# Tuning a minibinder against a PIN family toxin

The target was the PIN family toxin component of a toxin-antitoxin system from Alphaproteobacteria.

Target sequence: MIVVVDTSVIISAALKRDSPPDLALEAALSPHNQMIISREVRDEYREVLFRPKFDRFAPVARRAQLLDTLVDAAILISVTIDIHECADPKDDKYLALAHAGRADVIVSSDDHLLRLHPWRGIAILNPKNFIARAAITPG

The binder was a helical miniprotein of 68 residues.

Starting sequence: QLSEAARAELRALLRRLREAISSSSDPSRVAEAYIELVRFLKKNMGMRGRNVYFFIQRLLEADEDEDQ

Here is the predicted structure of the unmutated complex.
């Protein structure tokens, strides 16, 4: 599957090892899946991962290593389209990325994104539902 | 190399996952059974999460022996 991952899932994965968000991210990075990013999504990952409020939960070095892993493993998609469909406009970038990159799924814990499922043939799944789909999907 | 006790736990985790897949319309039950199996394989076999999903698919395709 071609996979887009919401920044909230990335943060949750960084903060708690072996949580459903962390295991969903590991599945998205597995050989049978391909994670995609855009410049806007990558920049948001960096901005949010390095907020000082996370220092008490995960070392800066670990969060930096996670970002490096994501940037190295994901395919960067050039997004030239505008989409304005989310109640929170900051979430439109995940829809734009998913459409431009022909994603099969967006993984998110955000109810505003989840209620759009399915969107233009793209599934929008929480971490647990993505894990279940990955479990039964042939590579 | 798994111990006899670890092999028994692996069979129980696989059985629970197969039951969740076959009898449940609730994706949360499938996900929970799958997550427990993933955690077991990482702890007991040193598997990386990215490869564990392929390995579980192979385990699910294997015939189940009632005498195991």
């Amino acid at each position: 599957m071609i996979v887009v991952v919401d920044t909230s899932v990335i943060i949750s994965a960084a903060l708690k090892r072996d949580s459903p968000p962390d295991l969903a991210l590991e599945a998205a990075l597995s050989p049978h899946n391909q994670m995609i990013i855009s410049r806007e999504v990558r920049d948001e990952y960096r901005e949010v991962l390095f907020r000082p409020k996370f220092d008490r939960f995960a070392p800066v070095a670990r969060r930096a290593q996670l970002l490096d892993t994501l940037v190295d493993a994901a395919i960067l998609i050039s997004v030239t389209i505008d989409i304005h469909e989310c109640a929170d406009p900051k979430d439109d970038k995940y829809l734009a990325l998913a459409h431009a990159g022909r994603a099969d799924v967006i993984v998110s814990s955000d109810d505003h994104l989840l209620r759009l499922h399915p969107w233009r043939g793209i599934a929008i799944l929480n971490p647990k539902n993505f894990i279940a789909r990955a479990a039964i999907t042939p590579g | 190399q798994l111990s006899e006790a670890a092999r028994a736990e692996l069979r129980a985790l696989l059985r629970r996952l197969r039951e969740a897949i076959s009898s449940s319309s609730d994706p949360s039950r499938v996900a929970e059974a799958y997550i427990e199996l993933v955690r077991f394989l990482k702890k007991n076999m040193g598997m990386r999460g990215r490869n564990v999903y392929f390995f579980i698919q192979r385990l699910l395709e294997a015939d189940e022996d009632e005498d195991q």

The target's site was mostly helical, spanning parts of Asp18 to Asn33 and Lys128 to Ile136. Every structure and outcome here was computed by modelling the interface, and none was measured. Each candidate was built from the best design so far, the incumbent, and compared with it. The starting design had no reliably modelled position on the target.

## 1. p.Ala31Leu and p.Tyr34Phe

Carrying p.Ala31Leu and p.Tyr34Phe, the binder was predicted to attach less firmly. Both made helix 2 more hydrophobic, but without a trustworthy pose, contacts could not explain the decline.

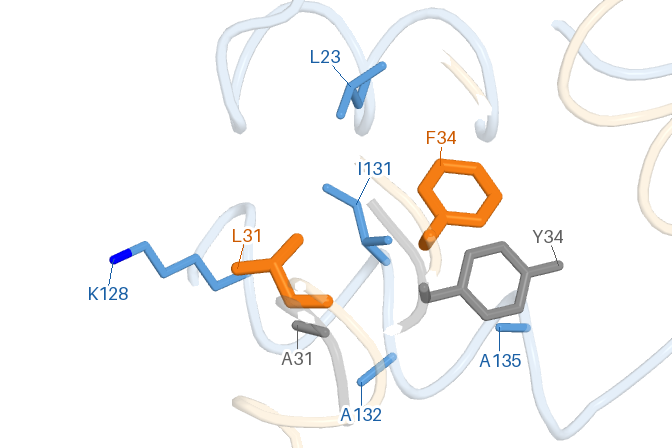
p.Ala31Leu and p.Tyr34Phe with target Leu23, Lys128 and Ile131, showing old side chains in gray, new ones in orange and target residues in blue. Here and below, any dashes link polar atoms that lie close in one sampled model; the text counts only contacts that most of the models share.

## 2. p.Val30Tyr and p.Tyr53Val

With p.Val30Tyr and p.Tyr53Val installed, the design was modelled as an inferior binder. Helix 2 gained an aromatic ring and helix 3 lost one. Placement stayed uncertain, and neither change could be blamed alone.

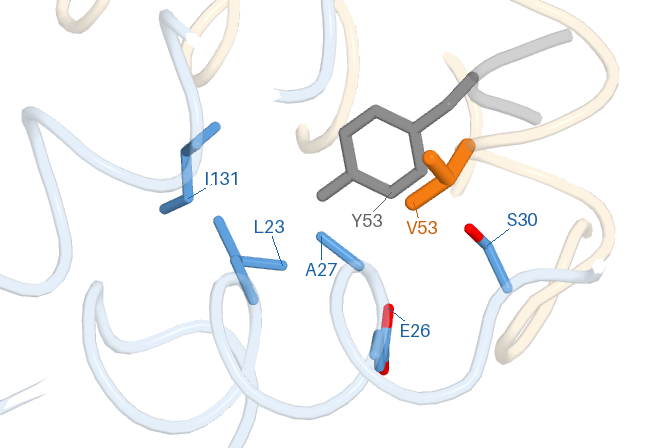
p.Tyr53Val with target Leu23, Glu26 and Ala27.

## 3. p.Glu32Leu, p.Ile35Glu and p.Lys42Arg

Together, p.Glu32Leu, p.Ile35Glu and p.Lys42Arg lowered the predicted binding potency. They moved a negative charge along helix 2 and exchanged one basic side chain for another, without yielding a dependable interface.

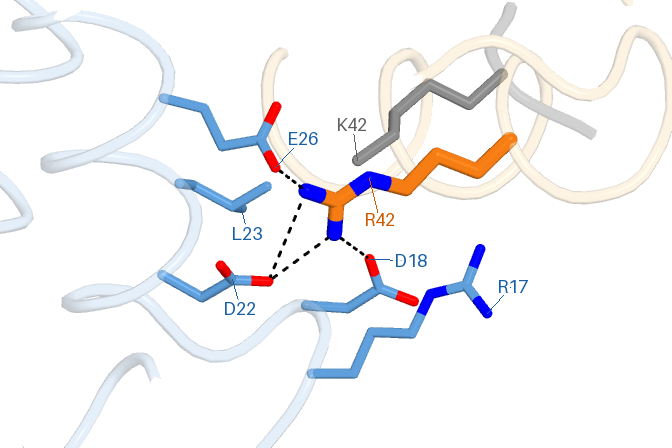
p.Lys42Arg with target Asp18, Asp22 and Glu26.

## 4. p.Arg50Leu and p.Phe54Leu

Carrying p.Arg50Leu in a loop and p.Phe54Leu in helix 3, the binder was expected to attach about as firmly as before. The two leucines left the docking unresolved and were not kept.

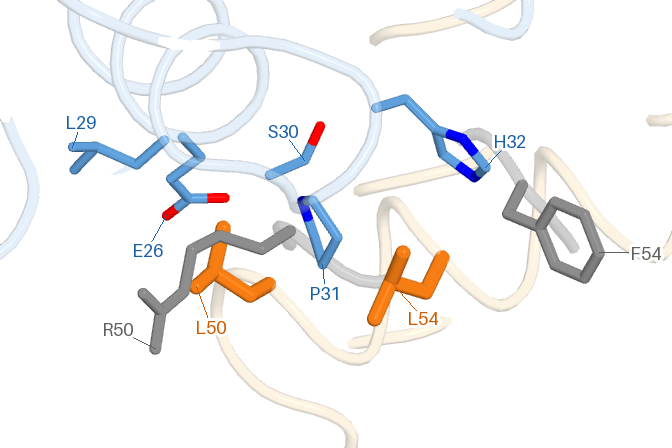
p.Arg50Leu and p.Phe54Leu with target Leu29, Ser30 and Pro31.

## 5. p.Ile35Phe, p.Lys42Ser and p.Phe54Tyr

With p.Ile35Phe, p.Lys42Ser and p.Phe54Tyr in place, the prediction was for a poorer binder. Helix 2 gained a ring and lost a charge, while helix 3 gained a hydroxyl. No reliable contacts showed which mattered.

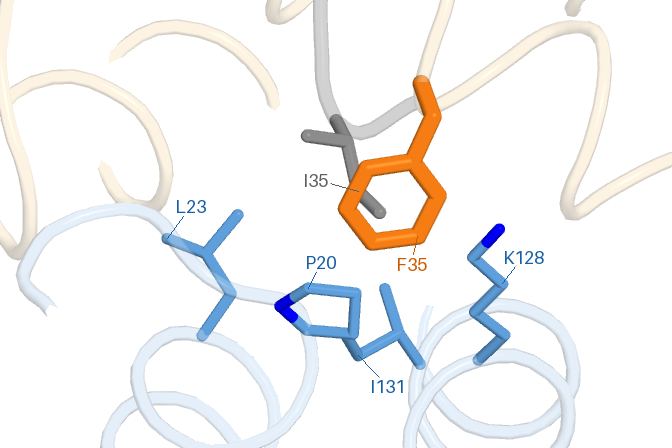
p.Ile35Phe with target Pro20, Leu23 and Ile131.

## 6. p.Ser28Asp, p.Gly49Phe and p.Gln57Leu

Combining p.Ser28Asp, p.Gly49Phe and p.Gln57Leu left computed binding potency about level. An acid in helix 2 and hydrophobic groups in the loop and helix 3 did not settle the pose, and the incumbent stayed.

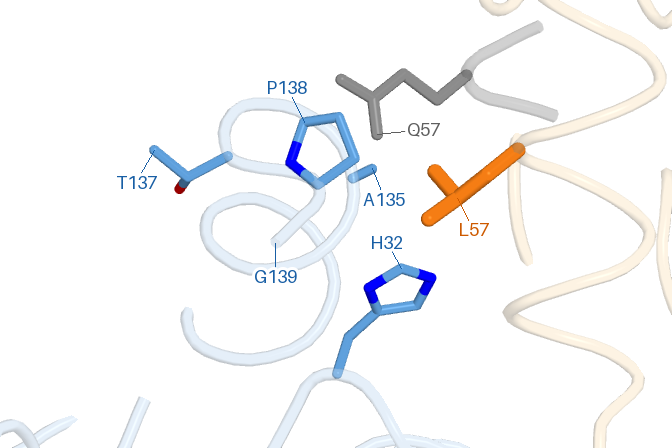
p.Gln57Leu with target His32, Ala135 and Pro138.

## 7. p.Glu32Val, p.Tyr34Lys and p.Gly49Met

Bearing p.Glu32Val, p.Tyr34Lys and p.Gly49Met, the binder was predicted to hold less firmly. Helix 2 became more positive and the loop lost a flexible glycine, but the geometry was too doubtful to interpret.

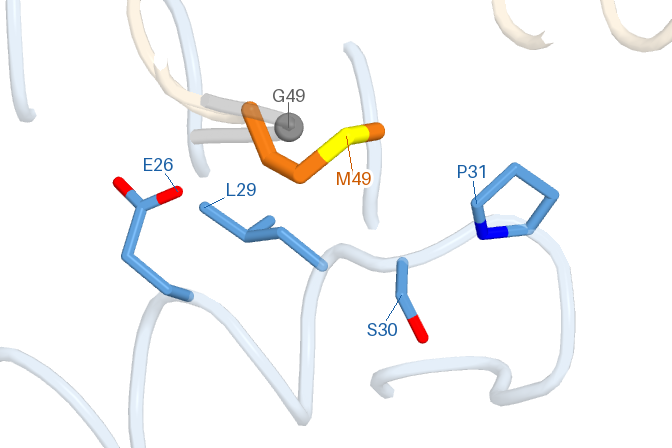
p.Gly49Met with target Glu26, Leu29 and Ser30, the old binder overlaid on the new pose.

## 8. p.Ile35Asp and p.Phe54Tyr

With p.Ile35Asp and p.Phe54Tyr installed, the candidate was computed to be an inferior binder. Helices 2 and 3 became more polar, again without a credible pose, so the starting design remained the incumbent.

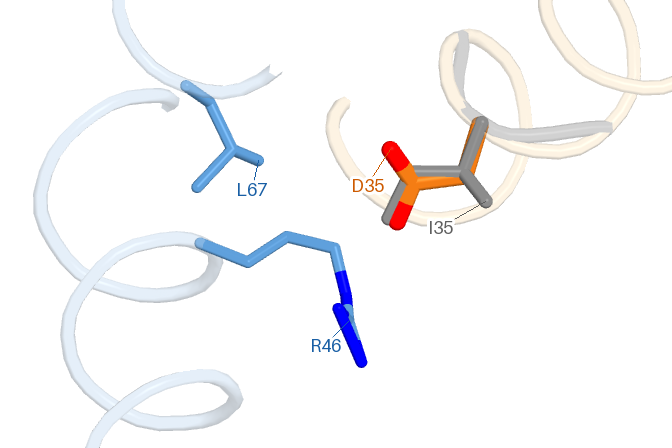
p.Ile35Asp with target Arg46 and Leu67, the old binder overlaid on the new pose.

## 9. p.Tyr53Phe and p.Phe54Ala

The pair p.Tyr53Phe and p.Phe54Ala raised predicted binding potency, and both were carried forward. The binder now had a well-defined pose. In its helix 3, Phe53 rested against target Leu23, Glu26 and Ala27, while Ala54 met target Pro31.

Losing the hydroxyl may have made ring 53 easier to bury, and shrinking its neighbour may have let the helix approach. Neither substitution was tested alone, so the credit belonged to the pair.

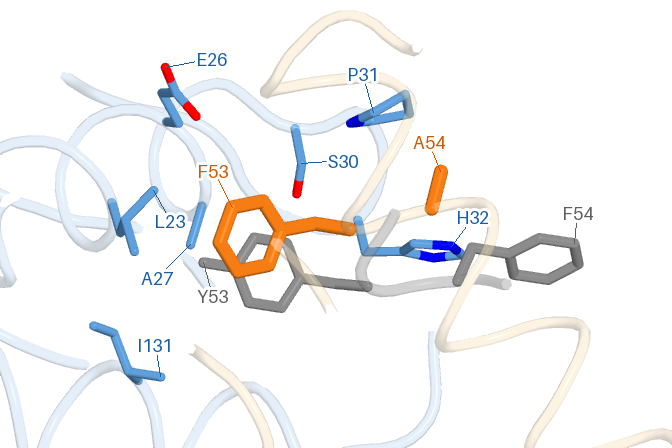
p.Tyr53Phe and p.Phe54Ala with target Leu23, Glu26, Ala27 and Pro31.

## 10. p.Phe53Trp

Carrying p.Phe53Trp, the binder was expected to attach with roughly equal firmness. The larger ring retained target Leu23, Glu26 and Ala27 and also reached Ser30 and Ile131. Touching more residues brought no clear benefit, perhaps because phenylalanine already covered the useful surface. Phe53 stayed.

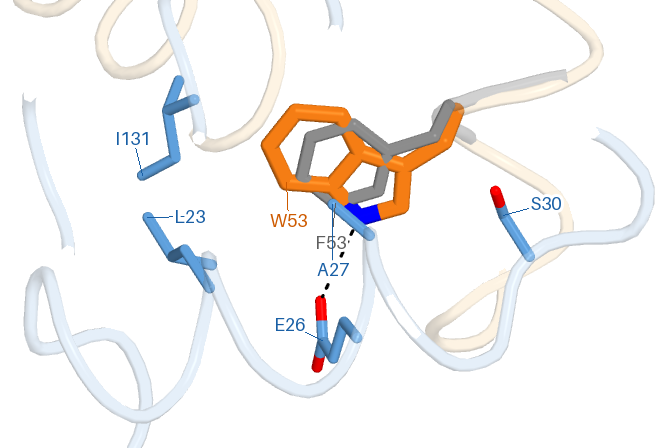
p.Phe53Trp with target Leu23, Glu26, Ala27, Ser30 and Ile131.

## 11. p.Arg39Asn and p.Leu60Tyr

With p.Arg39Asn and p.Leu60Tyr installed, the design was modelled as a weaker binder and set aside. Arg39 in helix 2 had hydrogen-bonded to the backbone of target Asp18, whereas Leu60 in helix 3 had only grazed target Ala135. Afterwards, the binder could no longer be placed reliably. Asparagine may have been too short to keep that bond, although the bulky tyrosine could also have been responsible.

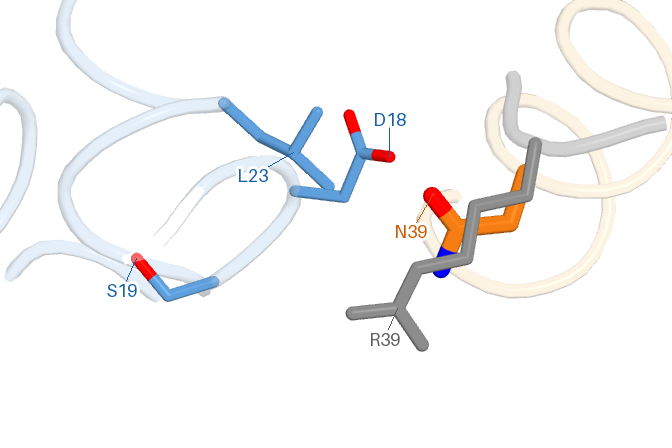
p.Arg39Asn with target Asp18, Ser19 and Leu23.

## 12. p.Ser28Glu, p.Glu32Asp and p.Lys43Arg

Together, p.Ser28Glu, p.Glu32Asp and p.Lys43Arg increased computed binding potency, and all three helix 2 substitutions entered the incumbent. Ser28 had lacked a stable partner, and Glu32 had only brushed target Lys128. Now Glu28 and Asp32 both formed salt bridges with that lysine, and binder Ile35 gained packing against target Pro20.

Two acids one helical turn apart plausibly anchored this end of the helix to the positive charge. Position 43 made no lasting contact before or after, but the individual contributions were not separated.

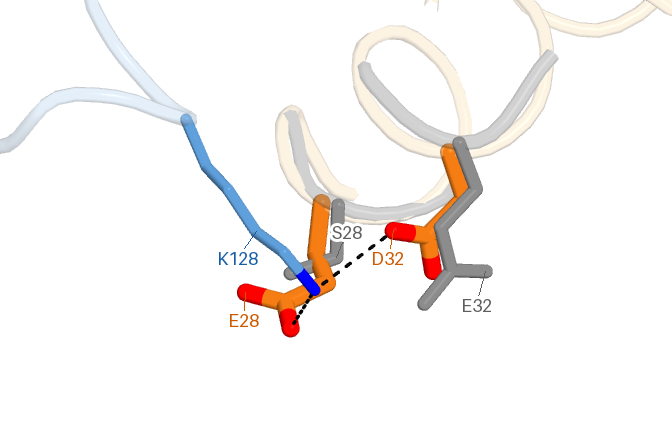
p.Glu32Asp and p.Ser28Glu with target Lys128.

## 13. p.Val38Ala

Carrying p.Val38Ala, the binder was predicted to attach far more firmly, and it became the incumbent. This helix 2 position lay against target Leu23 both before and after, so the contact changes were elsewhere. Binder Arg39 and Lys42 gained packing against target Asp18, and binder Asn51 formed a hydrogen bond to the backbone of target Glu26. Meanwhile, binder Tyr34 left target Ala135, and binder Arg50 left target Leu29 and Ser30.

Trimming the branched valine probably allowed the binder to reseat, trading some packing for a better fit among polar groups.

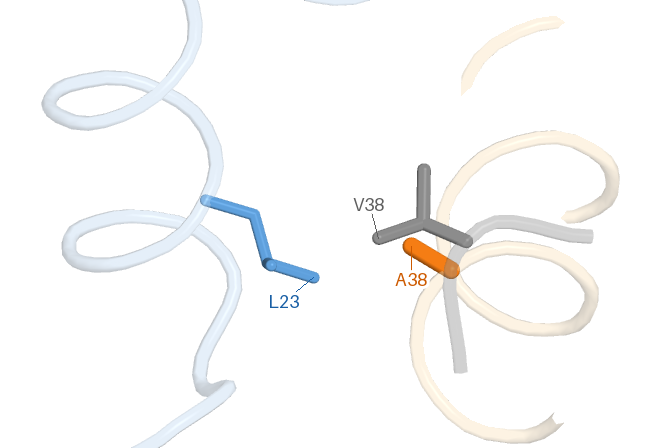
p.Val38Ala with target Leu23.

## 14. p.Ala54Asn

With p.Ala54Asn installed, the candidate was modelled as a far inferior binder and dropped. In the incumbent, Ala54 only skimmed target His32. Asparagine pressed against target Pro31, and binder Arg50 regained target Leu29, but binder Asn51 and Val52 both lost their hydrogen bonds to target Glu26. The larger, polar side chain may have displaced the start of helix 3, suggesting that even a lightly touching position could have little room to spare.

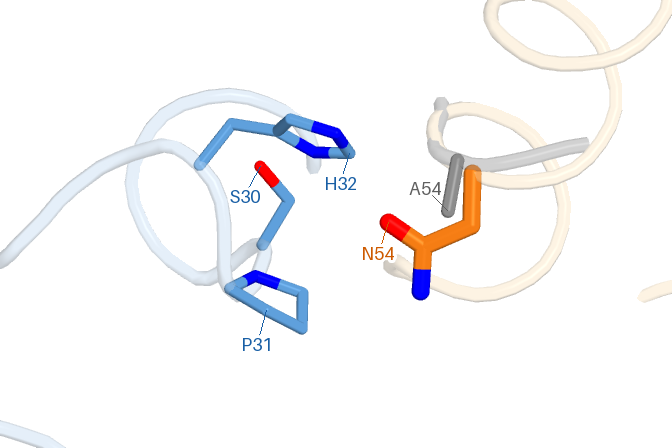
p.Ala54Asn with target Ser30, Pro31 and His32.

## 15. p.Lys42Thr

The substitution p.Lys42Thr reduced expected binding potency and was not kept. From helix 2, Lys42 had formed salt bridges with target Asp18 and Glu26. Threonine still lay against Asp18, but lacked the charge and reach to bridge the two acids, which likely explained the decline.

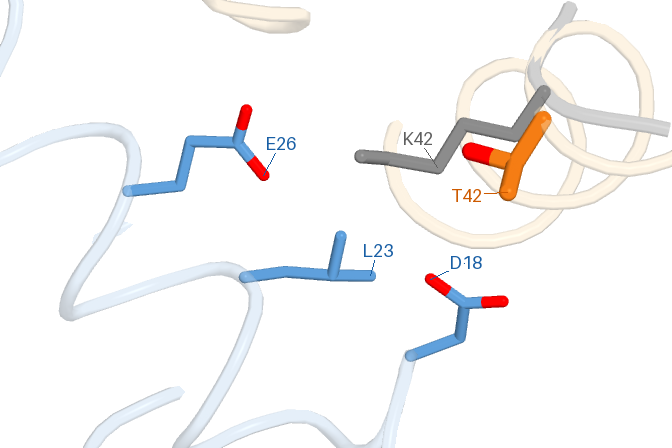
p.Lys42Thr with target Asp18, Leu23 and Glu26.

## 16. p.Ala31Trp

Carrying p.Ala31Trp, the binder was predicted to attach less firmly, so Ala31 stayed. Tryptophan kept this helix 2 position's contacts with target Lys128 and Ile131 and added Pro20 and Leu23. However, binder Glu28 and Asp32 lost their salt bridges to target Lys128, and binder Ile35 lost target Pro20. The big ring apparently won its contacts by crowding out more useful ones.

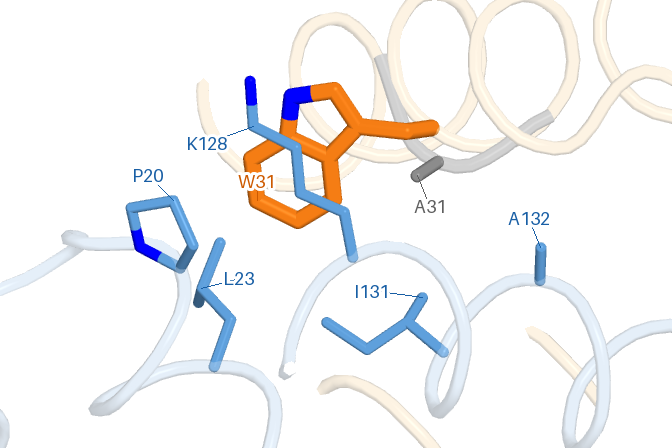
p.Ala31Trp with target Pro20, Leu23, Lys128 and Ile131.

## What the target wanted from a binder

The best design was candidate 13, predicted to bind far better than the start, with a confidently modelled interface. It carried p.Ser28Glu, p.Glu32Asp, p.Val38Ala, p.Lys43Arg, p.Tyr53Phe and p.Phe54Ala.

Final sequence: QLSEAARAELRALLRRLREAISSSSDPERVADAYIELARFLKRNMGMRGRNVFAFIQRLLEADEDEDQ

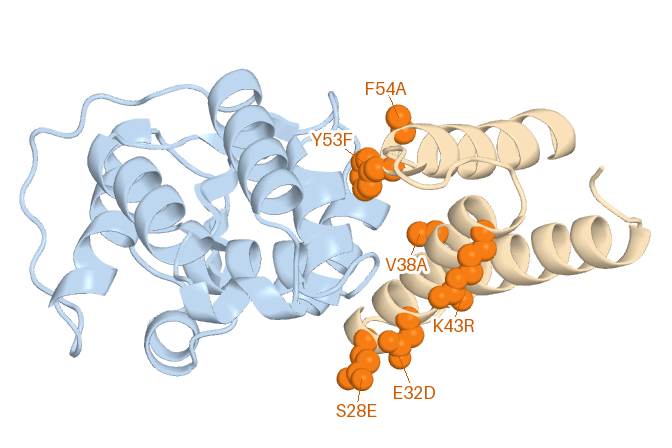
The final complex, with the target pale blue, the binder pale orange and side chains that differ from the start as orange spheres.

The predictions favored a hydrophobic centre with complementary charges on either side. Binder Ala31, Tyr34, Ile35 and Ala38 covered the patch around target Leu23 and Ile131. On one side, acids at binder positions 28 and 32 paired with target Lys128. On the other, long basic side chains fitted: binder Arg39 reached the backbone of target Asp18, and binder Lys42 bridged target Asp18 and Glu26.

At binder position 53, phenylalanine sufficed, ending up against target Ala27, Ser30, His32 and Ala134. Beside it, binder Asn51 and the backbone of Val52 hydrogen-bonded to target Glu26.

The predictions also favored small side chains at binder positions 31, 38 and 54, where alanine beat tryptophan, valine and asparagine, respectively. They argued against replacing Lys42 with a short, neutral residue, and against bulk that added packing at the expense of salt bridges or hydrogen bonds.